The starting design was a nanobody of 117 residues, and it sat against its target, an anti-sigma-B factor antagonist from Streptomyces, using both its framework and its three CDR loops. All the structures here were predicted, and every effect on binding was computed from them rather than measured.

The target sequence was: MERTAPREFLDADGNPAIAVDGVRMSYACRPECTVVTFTGIRGGLDLYNAPVFRDRLRDLVAGGCGDMVIVLADIGYVDETALGAFVFVRKRLRRTGHGVRIVEADPGSHLRKLVRQTGMTSIFPLFDRLEDALAELAGNGAGTGEAASARAGRTAPTEHRAHSGGPPGT

The starting nanobody was: QVQLVESGGGLVQAGGSLRLSCAASGITFSTYWVAWYRQDPGKQRALVARIYIDGRITYDDSVKGRFTISRDNAKNTVHLQMNSLKPEDTAVYYCNAEDYRKKANYWGQGTQVTVSS

Predicted structure:
């Protein structure tokens, strides 16, 4: 069965997006971080689409995105390949003192179960709402999973767009 | 003030060629991700081609083998050579420059390409 080629475009908010196999990844540059949103159109993150998204995330890191907040919206499932893509990105961001925070509002979500089962709760701070992840980042900039995860479990997700990039540093 | 200015659009018969140019002022393309997007009426603005800072190039599958993106750092310009044009290539084409380190994302005003059958 033939898979659909990746498509890149601007979403309704003017943010760059790439769609692969029923999932859309969009990203918005904010002063404090890059917000990356995965939206399930039809399906989830798995071995068939995760490598494409990993490569795009790698490009963002190489381009100097700084801290990253990954938002999962209506994602039906996440497998170990997809989680591995987030680990890959986190490893690269750590080289410049940056991290990855994850927003997933559904306490019963596939992602939250997988992170718990793999013992990765401490390396991926989890939040219920984007606002909570952004507030934790703005207050300290060096978030960890311990306190933020406990507090993040109480809020609904909010979708935000901030569109401002920066020129290259010297 | 950053300004991206596209040129080279126009009306062309199917099978023909056009060369789009984008000139930048206020930024230096060599330190940006530089891309061409196009927008069909009623549709989202879609990527056509991108040059990354390291020189790697990506093309949308619909234009591979027909379009070539290039960057001239000395003139601070980016080009899109469009060959074997088809009516479905009719769109407004936009030049784009992004730099995530400085949180910059700039767009030109666009140039119309119309391909008649």
């Amino acid at each position: 069965m033939e898979r659909t080629a990746p498509r890149e475009f601007l979403d309704a908010d003017g943010n760059p997006a790439i769609a692969v196999d029923g999932v859309r990844m969009s990203y918005a540059c904010r002063p404090e971080c890059t917000v990356v949103t995965f939206t399930g159109i039809r399906g989830g993150l798995d071995l068939y689409n995760a490598p494409v998204f990993r490569d795009r995330l790698r490009d963002l890191v190489a381009g100097g995105c700084g801290d990253m907040v990954i938002v999962l919206a209506d994602i039906g499932y996440v497998d170990e390949t997809a989680l591995g893509a987030f680990v890959f990105v986190r490893k690269r961001l750590r080289r410049t003192g940056h991290g990855v925070r994850i927003v997933e509002a559904d306490p019963g979500s596939h992602l939250r179960k997988l992170v718990r089962q793999t013992g990765m709760t401490s390396i991926f701070p989890l939040f219920d709402r984007l606002e909570d992840a952004l507030a934790e980042l703005a207050g300290n900039g060096a978030g960890t999973g311990e306190a933020a995860s406990a507090r993040a479990g109480r809020t609904a997700p909010t979708e935000h767009r901030a569109h401002s990039g920066g020129p290259p540093g010297t | 003030q950053v300004q991206l200015v596209e040129s080279g659009g126009g009306l062309v018969q199917a099978g023909g060629s056009l060369r789009l140019s984008c000139a930048a002022s206020g930024i230096t393309f060599s330190t940006y991700w530089v891309a061409w997007y196009r927008q069909d009426p009623g549709k989202q603005r879609a990527l056509v081609a991108r040059i990354y800072i390291d020189g790697r190039i990506t093309y949308d599958d619909s234009v591979k083998g027909r379009f070539t993106i290039s960057r001239d750092n000395a003139k601070n310009t980016v080009h899109l050579q469009m060959n074997s044009l088809k009516p479905e290539d009719t769109a407004v084409y936009y030049c784009n420059a992004e730099d995530y380190r400085k949180k910059a994302n700039y767009w030109g005003q666009g140039t119309q390409v119309t391909v008649s059958s």

Numbering runs sequentially along each chain, without an antibody scheme. In the binder's framework, R45 and L47 made backbone hydrogen bonds with L10 and E8 on a target strand, while binder Y37 and W107 leaned on that same L10. In CDR1, W33 lay against a target helix, at R56, D59, L60 and G63. From CDR2, R50 formed a salt bridge with target E8, and Y52 and the binder's own R56 met target D59. In CDR3, Y100 rested among target Y27, C29, L60 and C65.

Each mutant was made from, and compared with, the best design so far, which I'll call the reference. At first, that was the starting design.

With R50Y introduced, the predicted affinity of the binder for the target fell sharply. This CDR2 arginine had paired with target E8, despite lying near the like charge of target R56. The tyrosine mutant could not be placed on the target with confidence. Tyrosine cannot form a salt bridge, so the attraction to E8 may have mattered more than the repulsion.

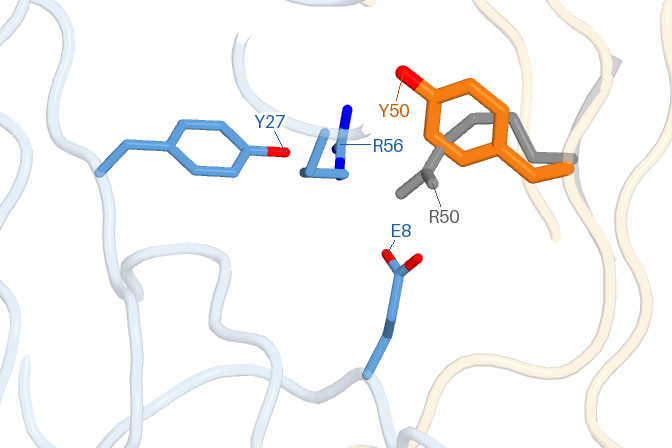
R50Y is overlaid on the reference pose, with the old side chain gray, the new one orange, and target E8, Y27 and R56 blue. Throughout, dashed lines are the polar contacts of just the one model drawn; the description keeps to bonds found in a majority of the models.

The modelled interaction between the target and the D99E mutant suffered. In CDR3, D99 had only grazed target G63. Glutamate found no lasting partner, and the binder shifted on the target. Perhaps the negative charge was more disruptive on a longer side chain, but the contacts did not settle the cause.

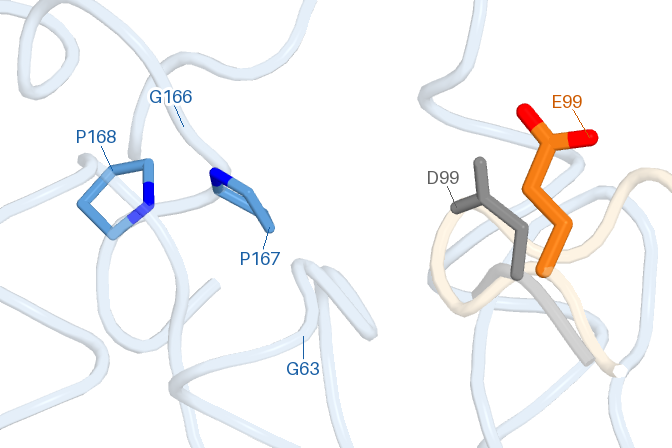
D99E is shown with target G63, G166, P167 and P168.

With K103T in place, predicted binding fell steeply. K103, also in CDR3, had rested against C29 on a target strand, and with threonine no reliable pose emerged. A short, branched side chain may have lacked the reach of lysine, or its charge.

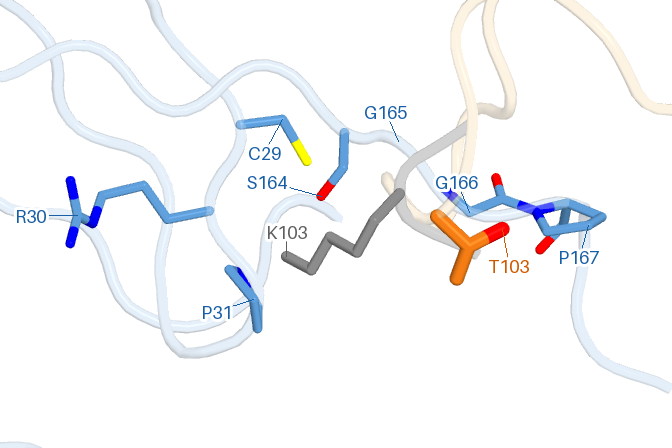
K103T is overlaid on the reference pose near target C29, R30 and P31.

K103L was predicted to give a far poorer binder than the reference. Leucine offered more hydrocarbon than threonine to replace the contact with target C29, yet the arrangement of the complex was again uncertain. Apparently, lysine supplied something beyond a greasy surface.

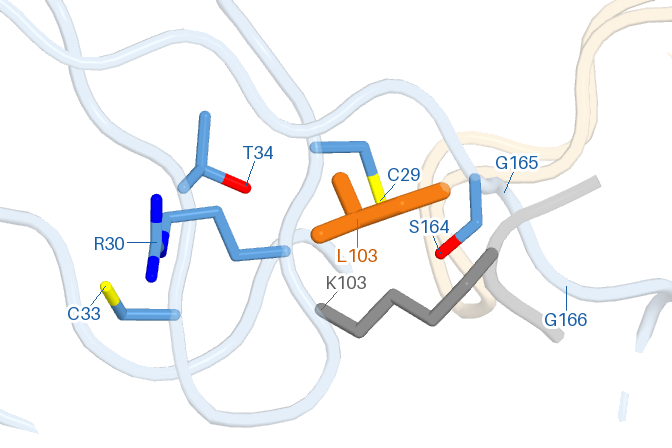
K103L is laid onto the reference pose beside target C29, R30, C33 and T34.

After R56L in the binder, the computed affinity for the target was much lower. This CDR2 arginine had formed a salt bridge with target D59 while sitting close to target R58. The mutant had no dependable pose. Leucine would put a nonpolar group beside those charged residues, which I read as a poor chemical match.

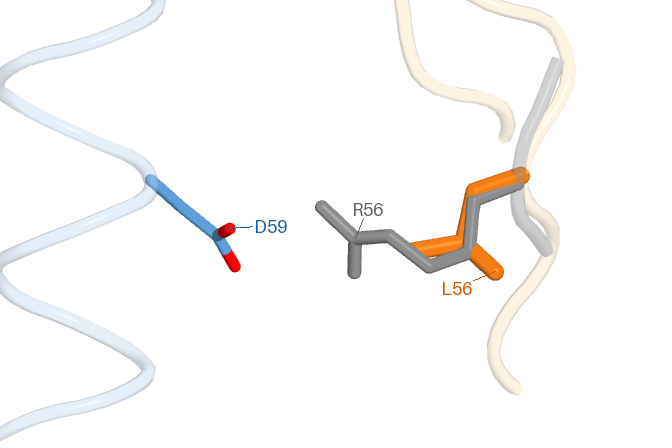
Binder R56L is overlaid on the reference pose next to target D59.

With K103G introduced, the binder's predicted affinity dropped a long way. Glycine removed the side chain that had touched target C29, and the binder's position became uncertain. It may also have loosened CDR3, but threonine, leucine and glycine shared a simpler shortcoming: none kept the long, positively charged arm of lysine.

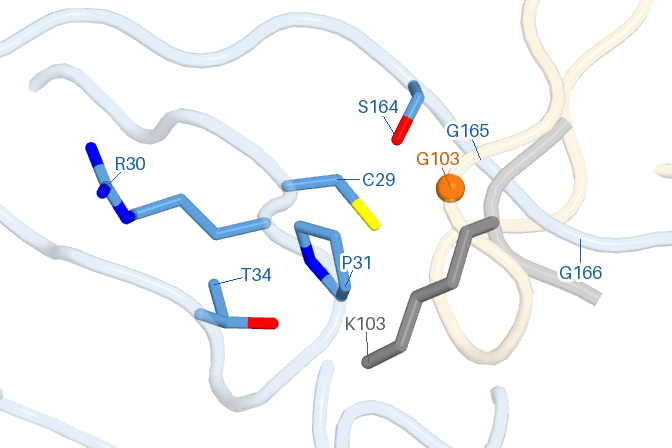
K103G is laid onto the reference pose near target C29, R30 and P31.

The predicted interaction between the target and the R50N mutant suffered badly. Asparagine is polar, but too short and too neutral to reproduce the salt bridge with target E8, and no convincing pose was found. Together with the tyrosine result, this suggested that hydrogen bonding ability alone could not replace arginine's charge and reach.

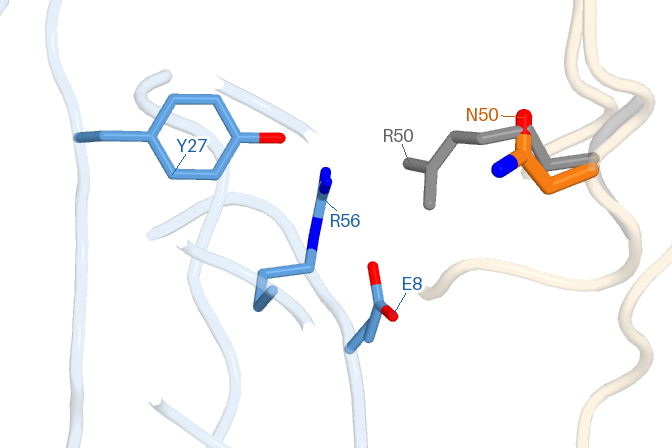
R50N is overlaid on the reference pose with target E8, Y27 and R56.

With R101W in place, modelled binding fell heavily. In CDR3, R101 had made a backbone hydrogen bond with target G63 and touched target G64, as well as P168 and G169 near the target's C-terminus. The mutant could not be positioned reliably. Tryptophan has the same backbone groups, so its rigid bulk or the missing charge was the likelier trouble.

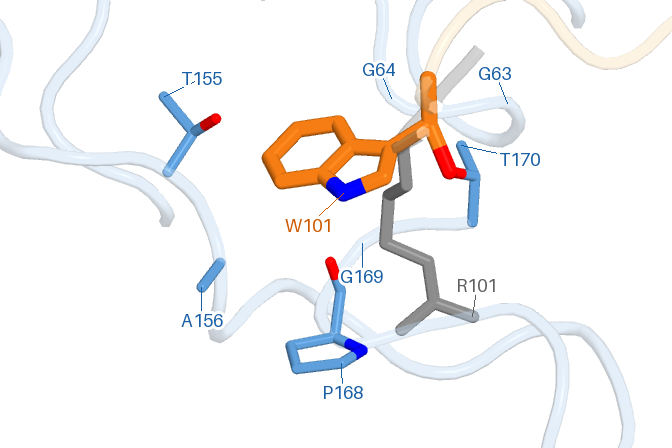
R101W is shown with target G63, G64, P168 and G169.

D99N was predicted to give a better binder than the reference. Where aspartate had brushed target G63, asparagine kept no consistent contact, so no new bond to the target explained the gain. Asparagine has nearly the same shape without the charge, and since glutamate had done worse, an acid may have been unwelcome at this point in CDR3. This mutant became the reference.

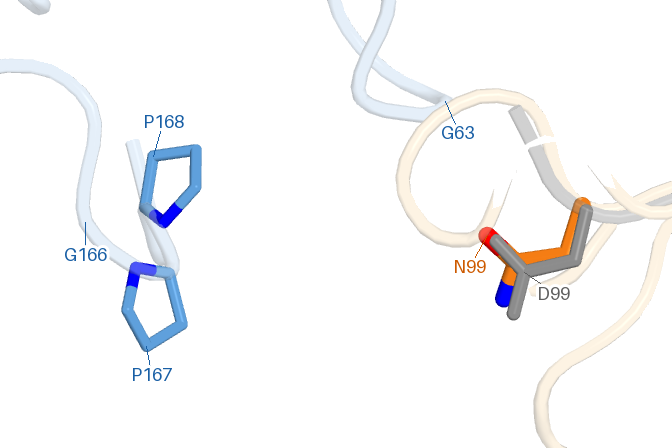
D99N is shown near target G63, G166, P167 and P168.

After W33K, the expected affinity for the target was lower. The CDR1 tryptophan had covered D59, L60 and G63 on the target helix. Lysine merely skimmed target Y27, and the binder moved. Glycine leaves a shallow spot on a helix, which a broad ring probably filled better than a thin, charged chain could.

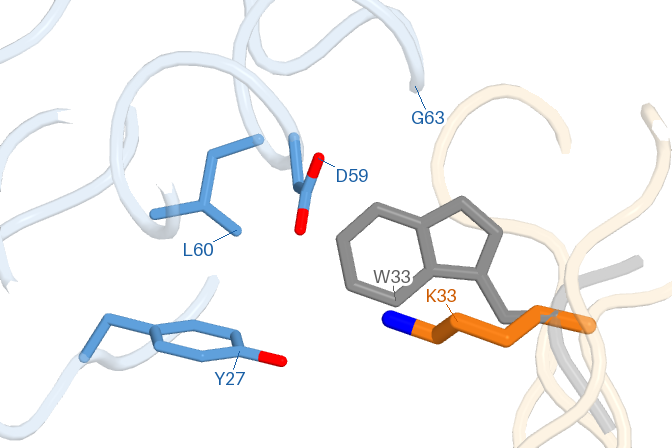
W33K is shown with target Y27, D59, L60 and G63.

With T58Y introduced, the computed affinity of the binder fell sharply. T58 in CDR2 had made only glancing contact with target E8, yet the tyrosine mutant had no trustworthy pose. Losing so light a contact hardly explained that result; there may have been too little room for a large ring.

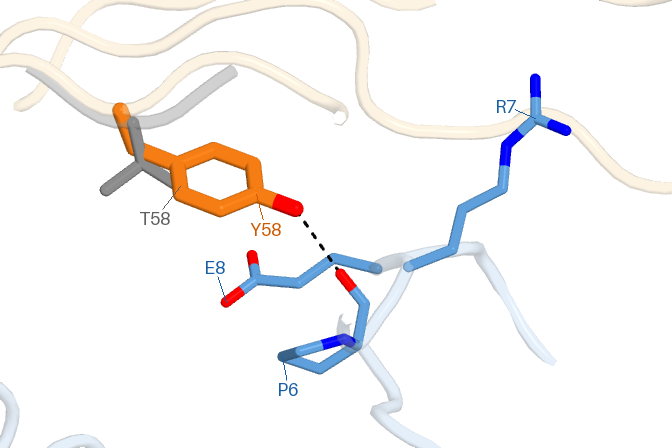
T58Y is shown beside target P6, R7 and E8.

The modelled interaction between the target and the binder's R56K mutant benefited. Like arginine, lysine formed a salt bridge with target D59 and lay near target R58, so the contacts did not account for the difference. Its smaller charged group may have fitted that mixed neighbourhood more easily. R56K joined D99N in the reference.

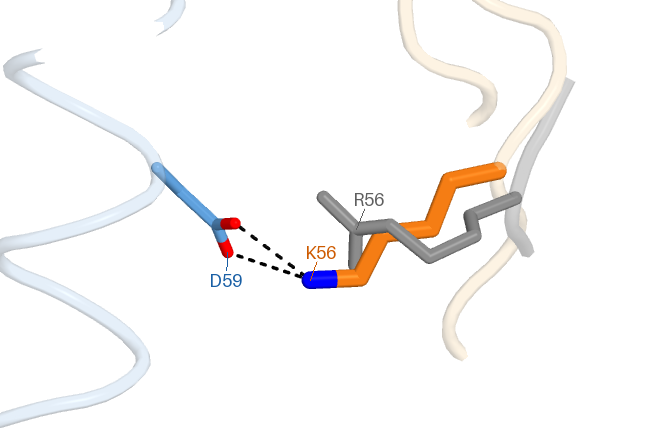
Binder R56K is shown with target D59.

With Y100L in place, predicted binding rose substantially. In the reference, this CDR3 tyrosine had lain against target Y27, C29 and L60. Leucine kept Y27 and L60, gave up C29, and met G63 and C65. Nearby, binder E98 now pressed against target Y27 and hydrogen bonded to it. The smaller hydrophobic side chain probably fitted more snugly between strand and helix, letting the rest of the loop settle in. Y100L was carried forward with D99N and R56K.

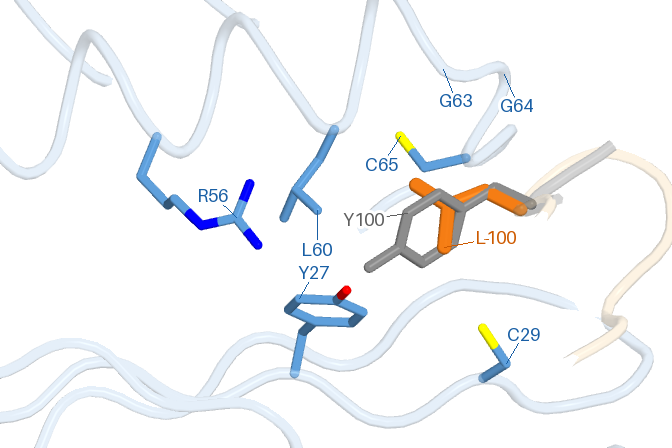
Y100L is shown among target Y27, C29, L60, G63 and C65.

Y52K was predicted to give a poorer binder than the reference. The CDR2 tyrosine had both leaned on target D59 and hydrogen bonded to it. Lysine made a salt bridge with D59, but binder K56 lost its own. Binder W33 also lost touch with target G63, and binder Q44 replaced Y37 against target F9. The neighbouring lysines may have competed for one carboxylate, so the ring's packing was given up for little return.

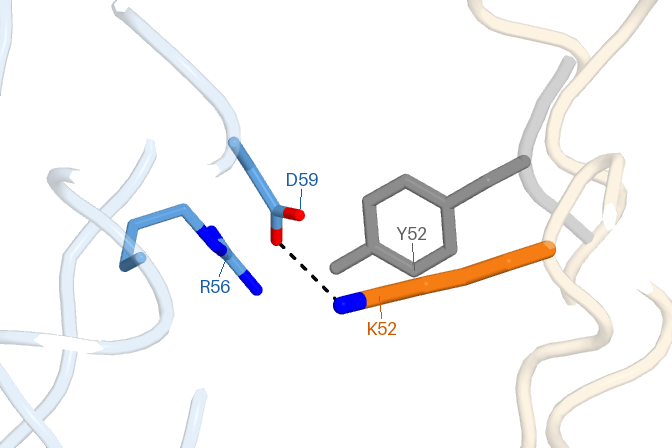
Y52K is shown with target R56 and D59.

After Y52H, the predicted affinity for the target was about the same. Histidine still lay against target D59, although the hydrogen bond was gone. That suggested the ring's packing mattered more here than the tyrosine hydroxyl. The reference kept Y52.

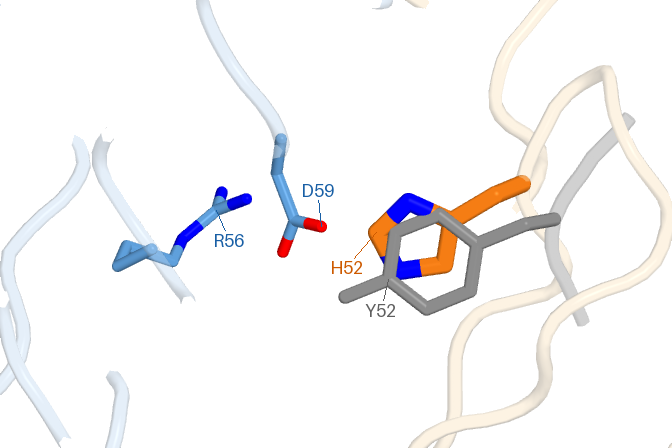
Y52H is shown beside target R56 and D59.

With R101K introduced, the binder's modelled affinity held roughly steady. Arginine had made the backbone hydrogen bond with target G63 and rested on target G64, whereas lysine only brushed both. That bond therefore looked dispensable, and the contrast with tryptophan pointed to a preference for a flexible, positive side chain. R101 stayed.

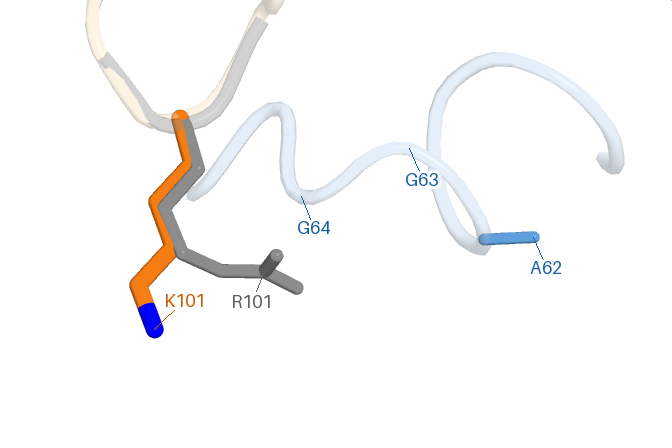
R101K is shown with target A62, G63 and G64.

The computed interaction between the target and the K56H mutant was essentially unaffected. The salt bridge with target D59 gave way to a faint contact, so it was apparently not required in this design. Histidine is still polar, which may be why it was tolerated where leucine, in the starting design, was not. The reference kept K56.

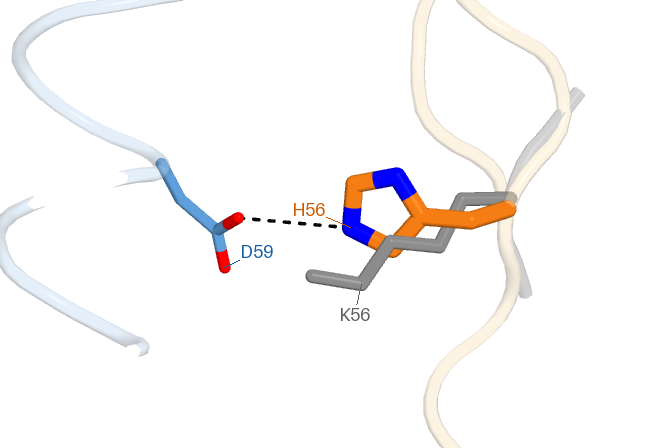
Binder K56H is shown next to target D59.

With L100M in place, predicted binding stayed about level. Methionine kept leucine's contacts with target Y27, L60 and C65, though not with G63. This patch seemed to accept either medium-sized hydrophobic side chain, and L100 was retained.

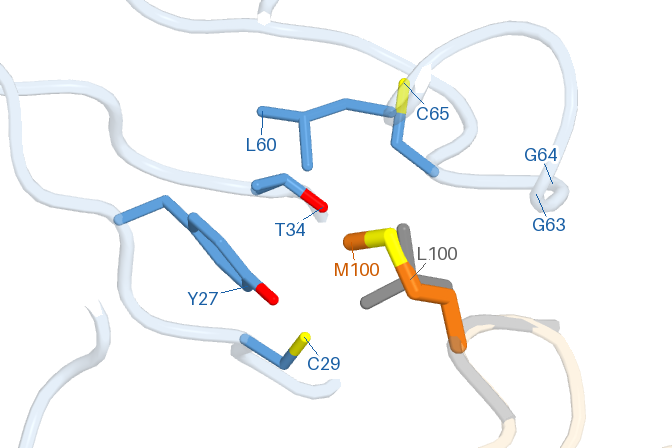
L100M is shown among target Y27, L60, G63 and C65.

The best design overall thus carried R56K, D99N and Y100L. It was predicted to bind far better than the starting nanobody, and its interface was modelled with confidence.

Its sequence was: QVQLVESGGGLVQAGGSLRLSCAASGITFSTYWVAWYRQDPGKQRALVARIYIDGKITYDDSVKGRFTISRDNAKNTVHLQMNSLKPEDTAVYYCNAENLRKKANYWGQGTQVTVSS

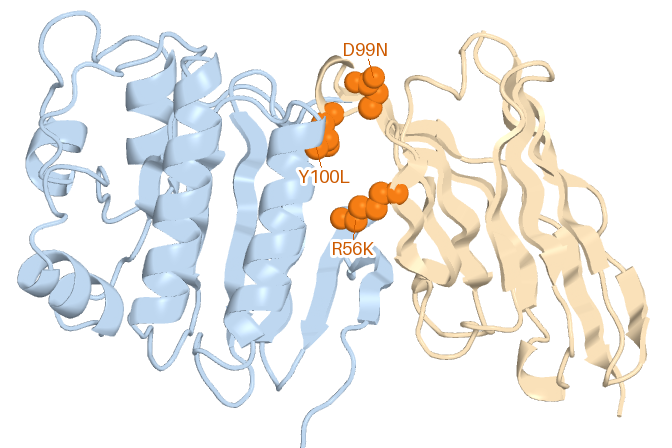
The whole final complex is shown with the target pale blue, the binder pale orange, and the side chains changed by R56K, D99N and Y100L as orange spheres.

So what did this target want from a binder? Along the target strand from E8 to D11, the best model used backbone hydrogen bonds from binder R45 and L47, with packing from Y37, Q44 and W107, although no mutation tested these. The predictions favored long, positive side chains at binder positions 50 and 103: arginine to pair with target E8, and lysine, which in the final design hydrogen bonded to the backbone of target R30 and lay against R30 and P31.

Around the target helix, they favored tryptophan at binder position 33, a ring such as tyrosine or histidine at 52, and a polar residue, lysine or histidine, at 56. The largest predicted gain came at binder position 100, where leucine suited the patch formed by target Y27, L60 and C65, and methionine did about as well. On either side of it, the predictions preferred neutral asparagine at 99 and arginine or lysine at 101.

They argued against giving the binder uncharged replacements at 50 or 103, an acid at 99, leucine at 56, a bulky aromatic at 58 or 101, or lysine in place of the rings at 33 and 52, even with the target's acidic D59 close by.